Mutating a nanobody against an actinomycete histidine kinase

The target was a histidine kinase from Actinomycetes, possibly a single domain of it: MDLGVDLGGQPPETVPAASGRTAYRIVQEGLTNARKHAPGAPVTCRVHGRPGEGLTVEVANTAPPGAPAPVPGSGQGLIGLRERAVLAGGRLEHGAAGNGGFRLAAWLPWPA

The starting binder was a 112-residue nanobody: EVQLVESGGGLVQAGGSLRLSCVASGITFGLGFMAWYRQPPGNERDWVATILLSLTAYADSVKGRFTVSRDNAKNTLYLQMNSLEPEDTATYYCWDDLNRIWGQGTLVTVSS

Predicted starting complex, target first:
């Protein structure tokens, strides 16, 4: 499991509260989904960005070799997360990764 | 009504360890970015560590020596400080980005 935050050395106090709260929920749901639907698979979760470029949230897992899982049944949770990202002024995409796993990526505002 | 109170500071010799606590009272805590900062005597407040759920980041000067963690059941943010050096001497503050509040600080003094 590879989990990290990289704000380019910038303090988080300039991240808008709506963006920070939305990122928190995306990470929470993304990690919960990975544990439910691909138990034991490697998971990466990264949150990174800078003022003016925005805040990017990425959650991904791979499938174990030889047994790709079907698309997780968390589609309803992901619809809600996409709506929340849009309300915060951002966006969210999700889908299969090229290695038989799953990927979620979001962008949220972080003004200069 | 929302308050952050740091504790655990004190005098310690170089090479020693301290664990700081930041306890929140009032409303729900930690549903966004939280961070530790420090203000050395006569200097500006510097960022030390950030946490978002289970994701963490550290300033280069403390990486490998300090660990930020949280216990949501206790509404508490922790900073474990190991291998302390005299340049770690500072007042340490916690920051809750969702509520945009600072704690009052706890003083850490590292003697040679």
């Amino acid at each position: 499991m590879d989990l990290g935050v990289d704000l380019g050395g910038q303090p988080p106090e300039t991240v808008p509260a709506a963006s920070g709260r939305t990122a928190y929920r995306i990470v929470q749901e993304g990690l919960t989904n990975a544990r439910k639907h691909a138990p034991g698979a490697p998971v990466t979760c990264r949150v990174h960005g800078r003022p003016g470029e925005g805040l990017t949230v990425e959650v991904a897992n791979t499938a174990p070799p030889g047994a790709p899982a079907p698309v997780p049944g968390s589609g309803q949770g992901l619809i809600g997360l996409r709506e929340r990202a849009v309300l915060a002024g951002g966006r969210l995409e999700h889908g299969a990764a090229g290695n038989g796993g799953f990927r979620l990526a979001a962008w949220l505002p972080w003004p200069a | 009504e929302v308050q952050l109170v740091e504790s655990g500071g004190g005098l310690v010799q170089a090479g020693g360890s301290l664990r700081l606590s930041c306890v929140a009272s009032g409303i729900t805590f930690g549903l966004g970015f939280m961070a530790w900062y420090r203000q050395p005597p006569g200097n500006e407040r510097d960022w030390v560590a950030t946490i978002l759920l289970s994701l963490t980041a550290y300033a280069d000067s403390v990486k490998g020596r300090f660990t930020v963690s949280r216990d949501n059941a206790k509404n508490t943010l922790y900073l474990q400080m190991n291998s302390l050096e005299p340049e770690d001497t500072a007042t340490y503050y916690c920051w809750d980005d969702l509520n945009r509040i600072w704690g009052q600080g706890t003083l850490v003094t590292v003697s040679s």

Residues are numbered sequentially along each chain, without an antibody numbering scheme. All structures and binding outcomes here were computed, and none was measured.

The site combined a helical face of the target, including G20, R21, Y24, V27 and Q28, with strand residues such as L3, V5, C45 and V47 and the stretch from P11 to V15. In the starting model, the nanobody's CDR2 loop lay across the helix and strands, CDR1 met the helix and reached toward P12, and CDR3 touched E13, V15 and R21. Each candidate carried one mutation in the nanobody and was compared with the best design so far.

Candidate 1. R100W, in CDR3, came out far behind the starting design in the prediction. The arginine had hydrogen-bonded to the backbone of target E13 and V15, and with tryptophan the nanobody could not be placed reliably. A broad, rigid ring may have been hard to fit where a flexible side chain had lain against the backbone.

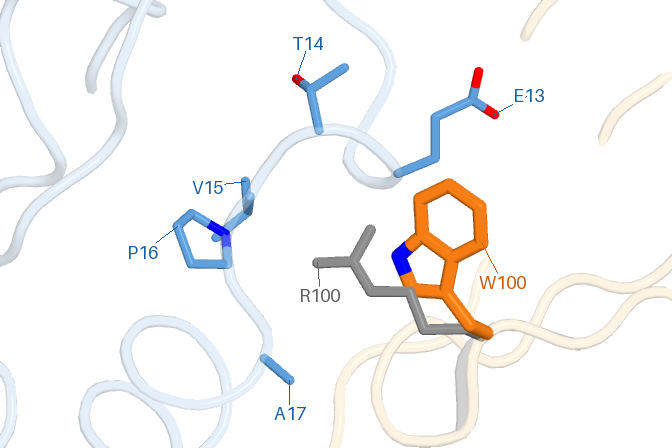
R100W overlaid on the earlier pose near target E13, V15 and A17, with the old side chain gray, the new one orange and target residues blue. These views use one predicted model apiece and draw its polar contacts as dashes; the text counts only contacts that most of the models share.

Candidate 2. L52N, in CDR2, was predicted to bind much more weakly. The leucine had rested against target A23, Y24 and V47, whereas the mutant yielded no trustworthy complex. Asparagine is close to leucine in size, but its amide needs hydrogen-bond partners, which this largely nonpolar patch probably could not supply.

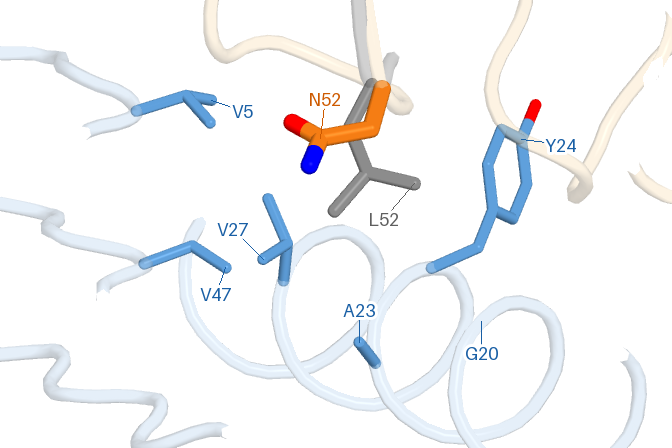
L52N superimposed on the earlier pose, with target A23, Y24, V27 and V47.

Candidate 3. For F33L, in CDR1, the predicted effect was strongly negative. The phenylalanine had nestled among the target's L7, P12, V15, G20 and L55, and without it the binding arrangement became uncertain. Leucine is also hydrophobic, so what went missing was presumably the reach and flat face of the ring.

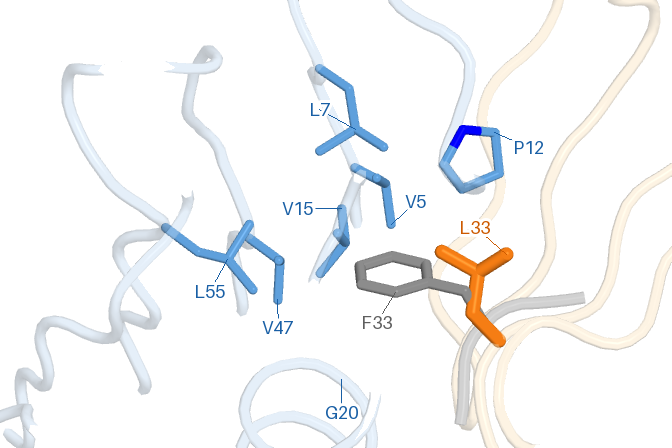
F33L set into the earlier pose among target L7, P12, V15, G20 and L55.

Candidate 4. L52W fell well behind in the prediction. The leucine's fit against target A23, Y24 and V47 gave way to no dependable arrangement. Tryptophan offers more nonpolar surface, but that helps only where there is room, and the space between helix and strand was probably too tight.

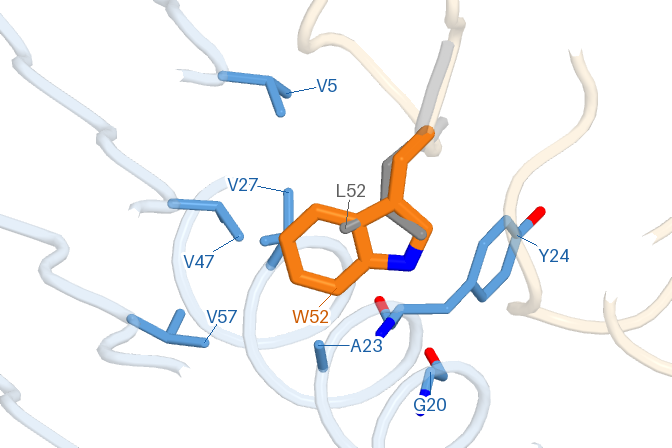
L52W overlaid on the earlier pose beside target V5, A23, Y24 and V47.

Candidate 5. With L55R, in CDR2, predicted binding was far weaker. The nanobody's leucine had sat in a hydrophobic pocket lined by target L3, G4, V5, V27, C45 and V47, and the mutant found no convincing position. Burying arginine there would probably strip water from its charge with nothing to compensate.

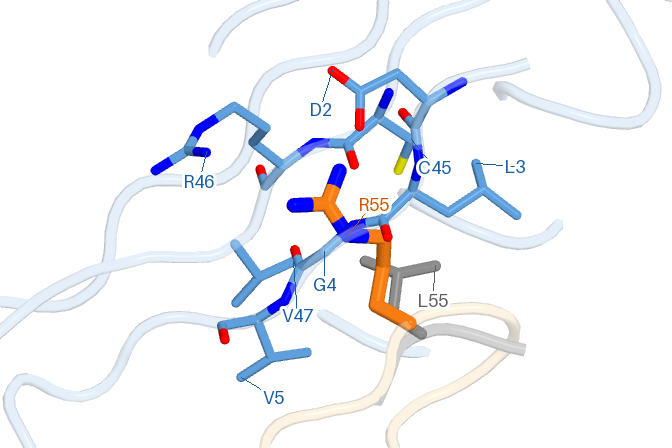
L55R shown in the earlier pose next to target L3, V5, C45 and V47.

Candidate 6. The predicted effect of L52P was large and negative. No credible complex replaced the one in which leucine touched target A23, Y24 and V47. Proline is shorter, restricts the backbone and lacks an amide hydrogen, so it may have both left a gap and distorted CDR2.

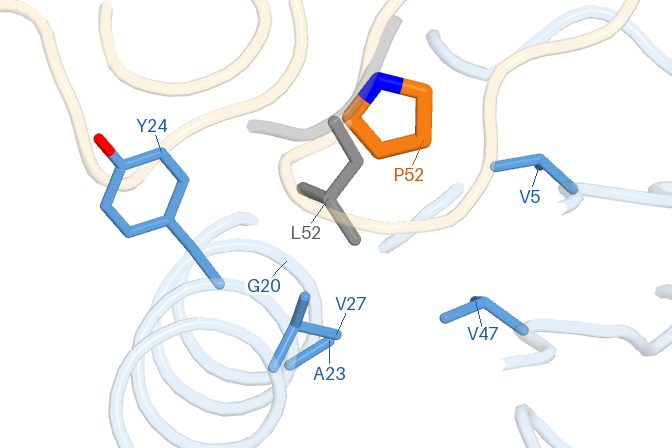
L52P superimposed on the earlier pose near target A23, Y24 and V47.

Candidate 7. L98W, in CDR3, came out far behind in the prediction. The leucine had lain against target R21, and the tryptophan did too. Aromatic rings often stack well on arginine, and the contacts did not explain the drop. Keeping a contact was no guarantee of keeping the predicted affinity.

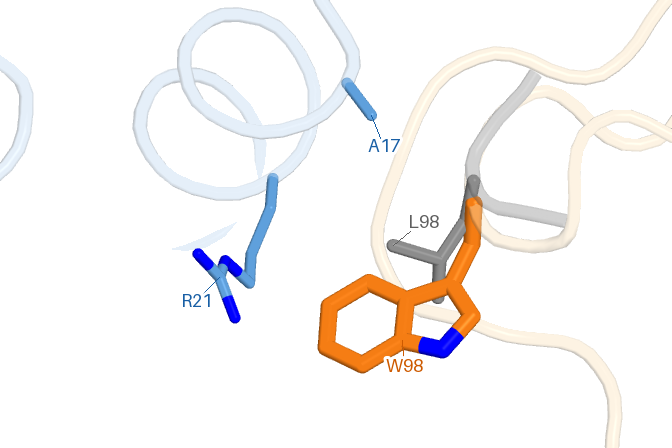
L98W with target A17 and R21.

Candidate 8. R100N left predicted binding about level, and the starting design was kept. The hydrogen bonds to the backbone of target E13 and V15 disappeared, and asparagine made no lasting contact of its own. Elsewhere, nanobody W95 took up contact with target P12 while nanobody A35 lost it. Those hydrogen bonds thus seemed dispensable, suggesting that R100W had suffered from the added ring more than from the missing arginine.

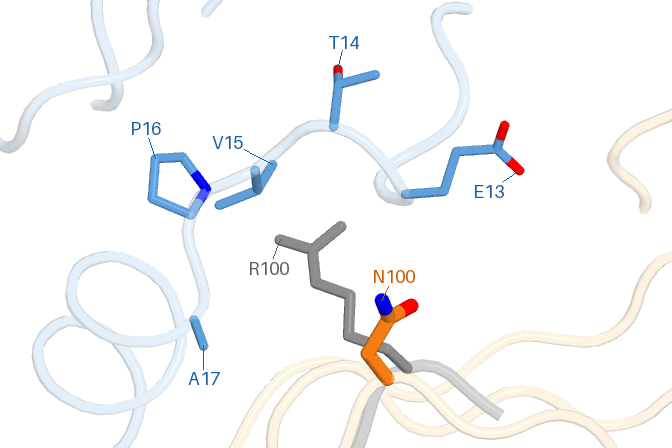
R100N beside the target stretch from E13 to A17.

Candidate 9. F33V was predicted to bind far more weakly. With valine in place of the ring that had touched target L7, P12, V15, G20 and L55, the complex was poorly defined. Together with F33L, this suggested that smaller aliphatic side chains could not fill that space.

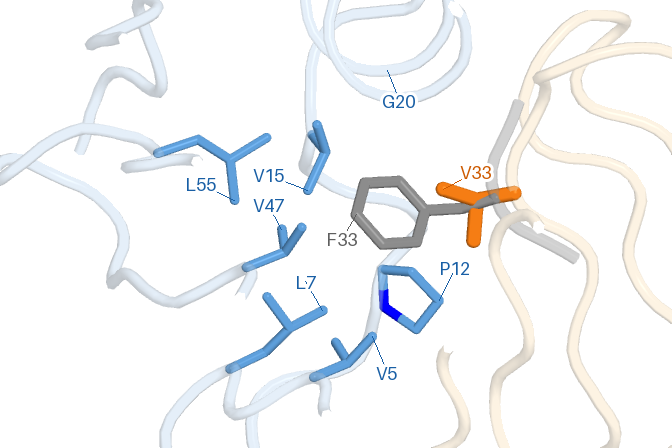
F33V overlaid on the earlier pose amid target L7, P12, V15 and G20.

Candidate 10. L52R had a sharply negative predicted effect. The model gave no reliable placement once a long, charged side chain replaced the leucine against target A23, Y24 and V47. Polar, bulky, backbone-constraining and charged replacements had now all fared badly, implying that this position depended on both shape and nonpolar character.

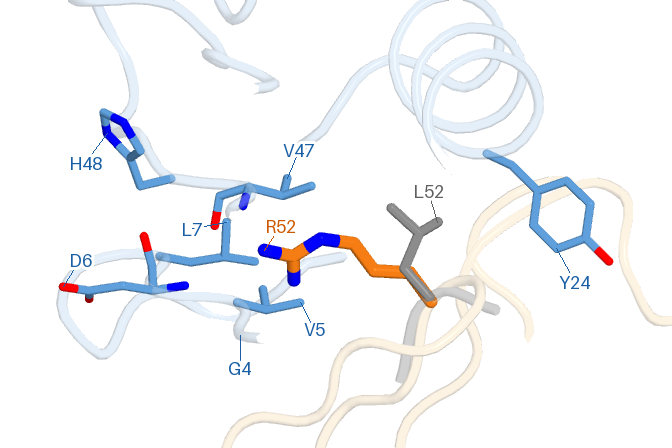
L52R set into the earlier pose near target V5, D6, Y24 and V47.

Candidate 11. In the prediction, L55W trailed by a wide margin. Leucine had fitted among target L3, V5, V27, C45 and V47, but the tryptophan version did not settle on the target. Since the side chain remained hydrophobic, excess size was the likely problem.

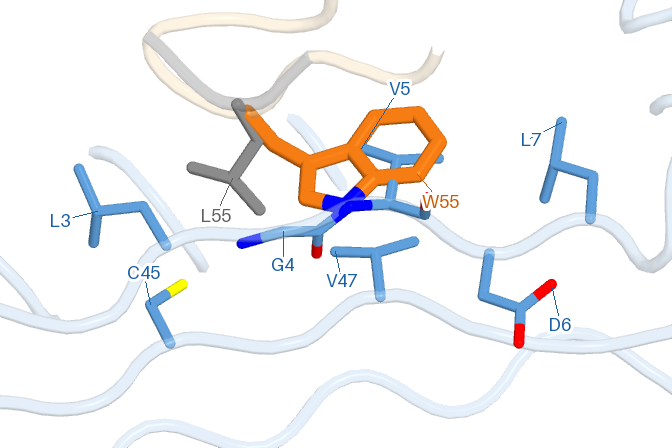
L55W superimposed on the earlier pose by target L3, V5, C45 and V47.

Candidate 12. Predicted binding was also much weaker for L55Y. The leucine's packing in that same pocket was replaced by no well-defined interface. Tyrosine brings a rigid ring and a hydroxyl that needs a partner, and along with arginine and tryptophan it pointed to a pocket suited to something compact and nonpolar.

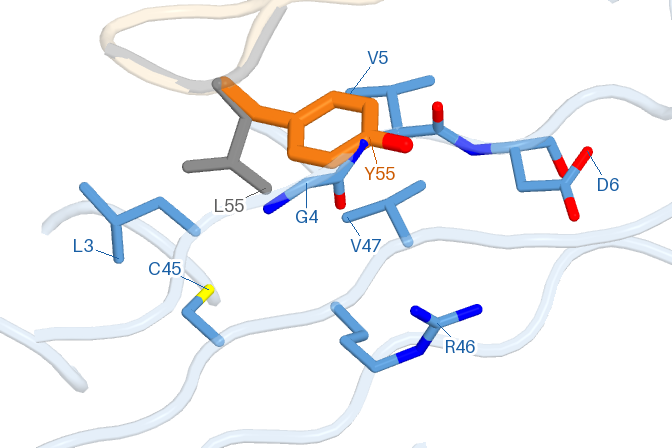
L55Y shown in the earlier pose alongside target L3, V5, C45 and V47.

Candidate 13. W95N, in CDR3, finished far behind in the prediction. The tryptophan had packed against target E13, and with asparagine the nanobody's position was unresolved. The large ring may have covered this edge of the site, supported CDR3, or both, and a small amide could do little of either.

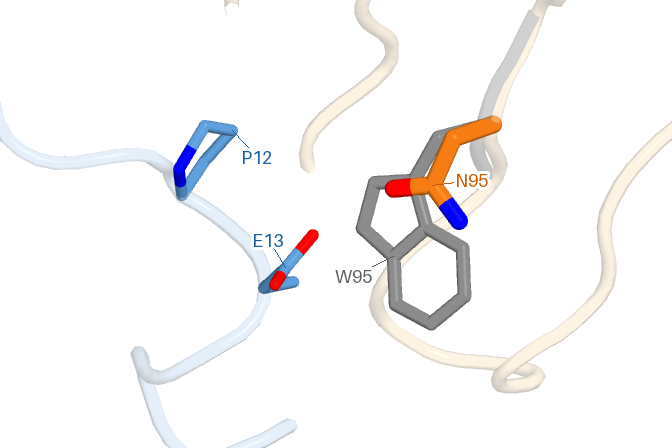
W95N overlaid on the earlier pose with target P12 and E13.

Candidate 14. For G30W, in CDR1, the predicted effect was heavily negative. The glycine had only grazed target Y24, and adding a ring produced no believable complex. Tryptophan may have crowded the helix, or the loop may have needed a backbone conformation that glycine adopts more easily.

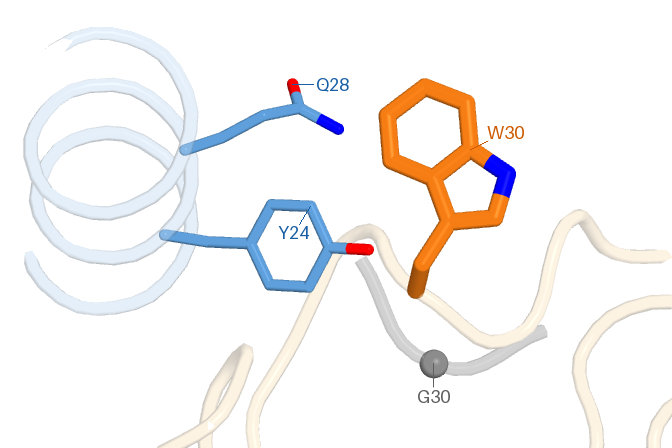
G30W set into the earlier pose near target Y24 and Q28.

Candidate 15. G32D, in CDR1, came out ahead in the prediction and became the best design so far. The glycine had merely brushed target G20, R21 and Y24, whereas aspartate packed against Y24 and hydrogen-bonded to it. The nanobody also shifted on the target. Its F33 left P12 and V15 for Y24, its L31 lost contact with Y24, and its framework residues Y37 and W47 gained contacts with P12 and V5, respectively. A carboxylate is a good partner for a tyrosine hydroxyl, so the new bond plausibly helped, though its contribution could not be separated from the repacking.

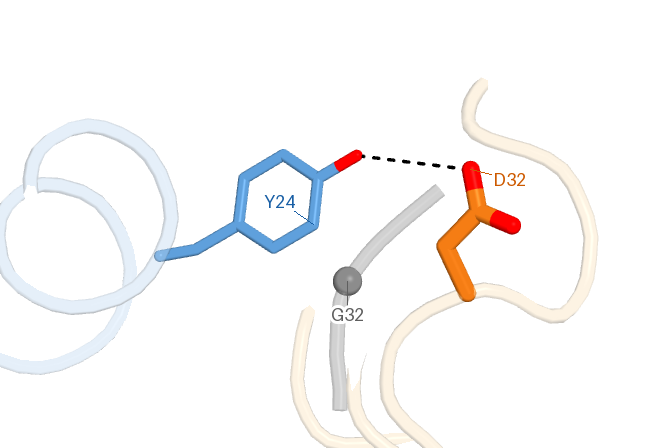
G32D with target Y24, the old binder overlaid on the new pose.

Candidate 16. F29E, in CDR1, was predicted to bind more tightly than the G32D design it was built on, and it was carried forward. Neither phenylalanine nor glutamate touched the target consistently, so the contacts did not account for the gain. The new negative charge may have complemented nearby target R25 at a distance, or the change may have affected the loop's shape.

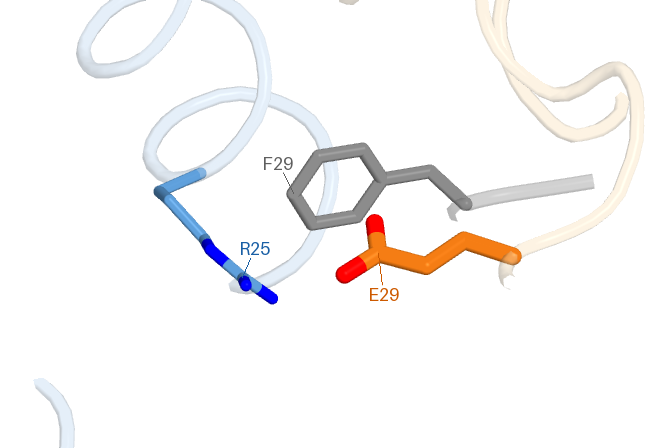
F29E with target R25.

The best design overall was F29E+G32D, which came out far ahead of the start in the prediction and had a confidently modelled interface: EVQLVESGGGLVQAGGSLRLSCVASGITEGLDFMAWYRQPPGNERDWVATILLSLTAYADSVKGRFTVSRDNAKNTLYLQMNSLEPEDTATYYCWDDLNRIWGQGTLVTVSS

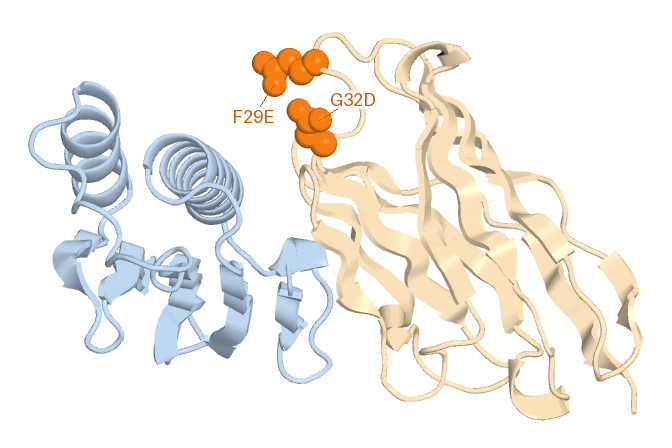
The whole final complex, with the target pale blue, the nanobody pale orange and the side chains changed by F29E+G32D as orange spheres.

Against this target, the predictions favored a hydrophobic CDR2 and a well-surrounded target Y24. In the final model, nanobody L52 and L53 both lay against Y24 and V27, while nanobody L55 packed against the target's M1, L3, L31 and C45. In CDR1, D32 hydrogen-bonded to Y24 and F33 rested against it. In CDR3, L98 met R21 and Y24, and W95 covered P12 and E13, supported by framework Y37 and W102. R100 still bonded to the backbone of E13 and V15, although asparagine had served about as well in the starting design.

The predictions therefore favored leucine at nanobody positions 52, 55 and 98, large aromatics at 33 and 95, a short hydrogen-bonding acid at 32, and glutamate over phenylalanine at 29, outside the direct interface. They disfavored charge or extra bulk at 52 and 55, asparagine or proline at 52, smaller side chains at 33 and 95, and tryptophan at 30, 98 or 100. Those penalties were all found before the pose shifted, but they suggest preserving the snug nonpolar core and seeking gains through polar changes around its rim.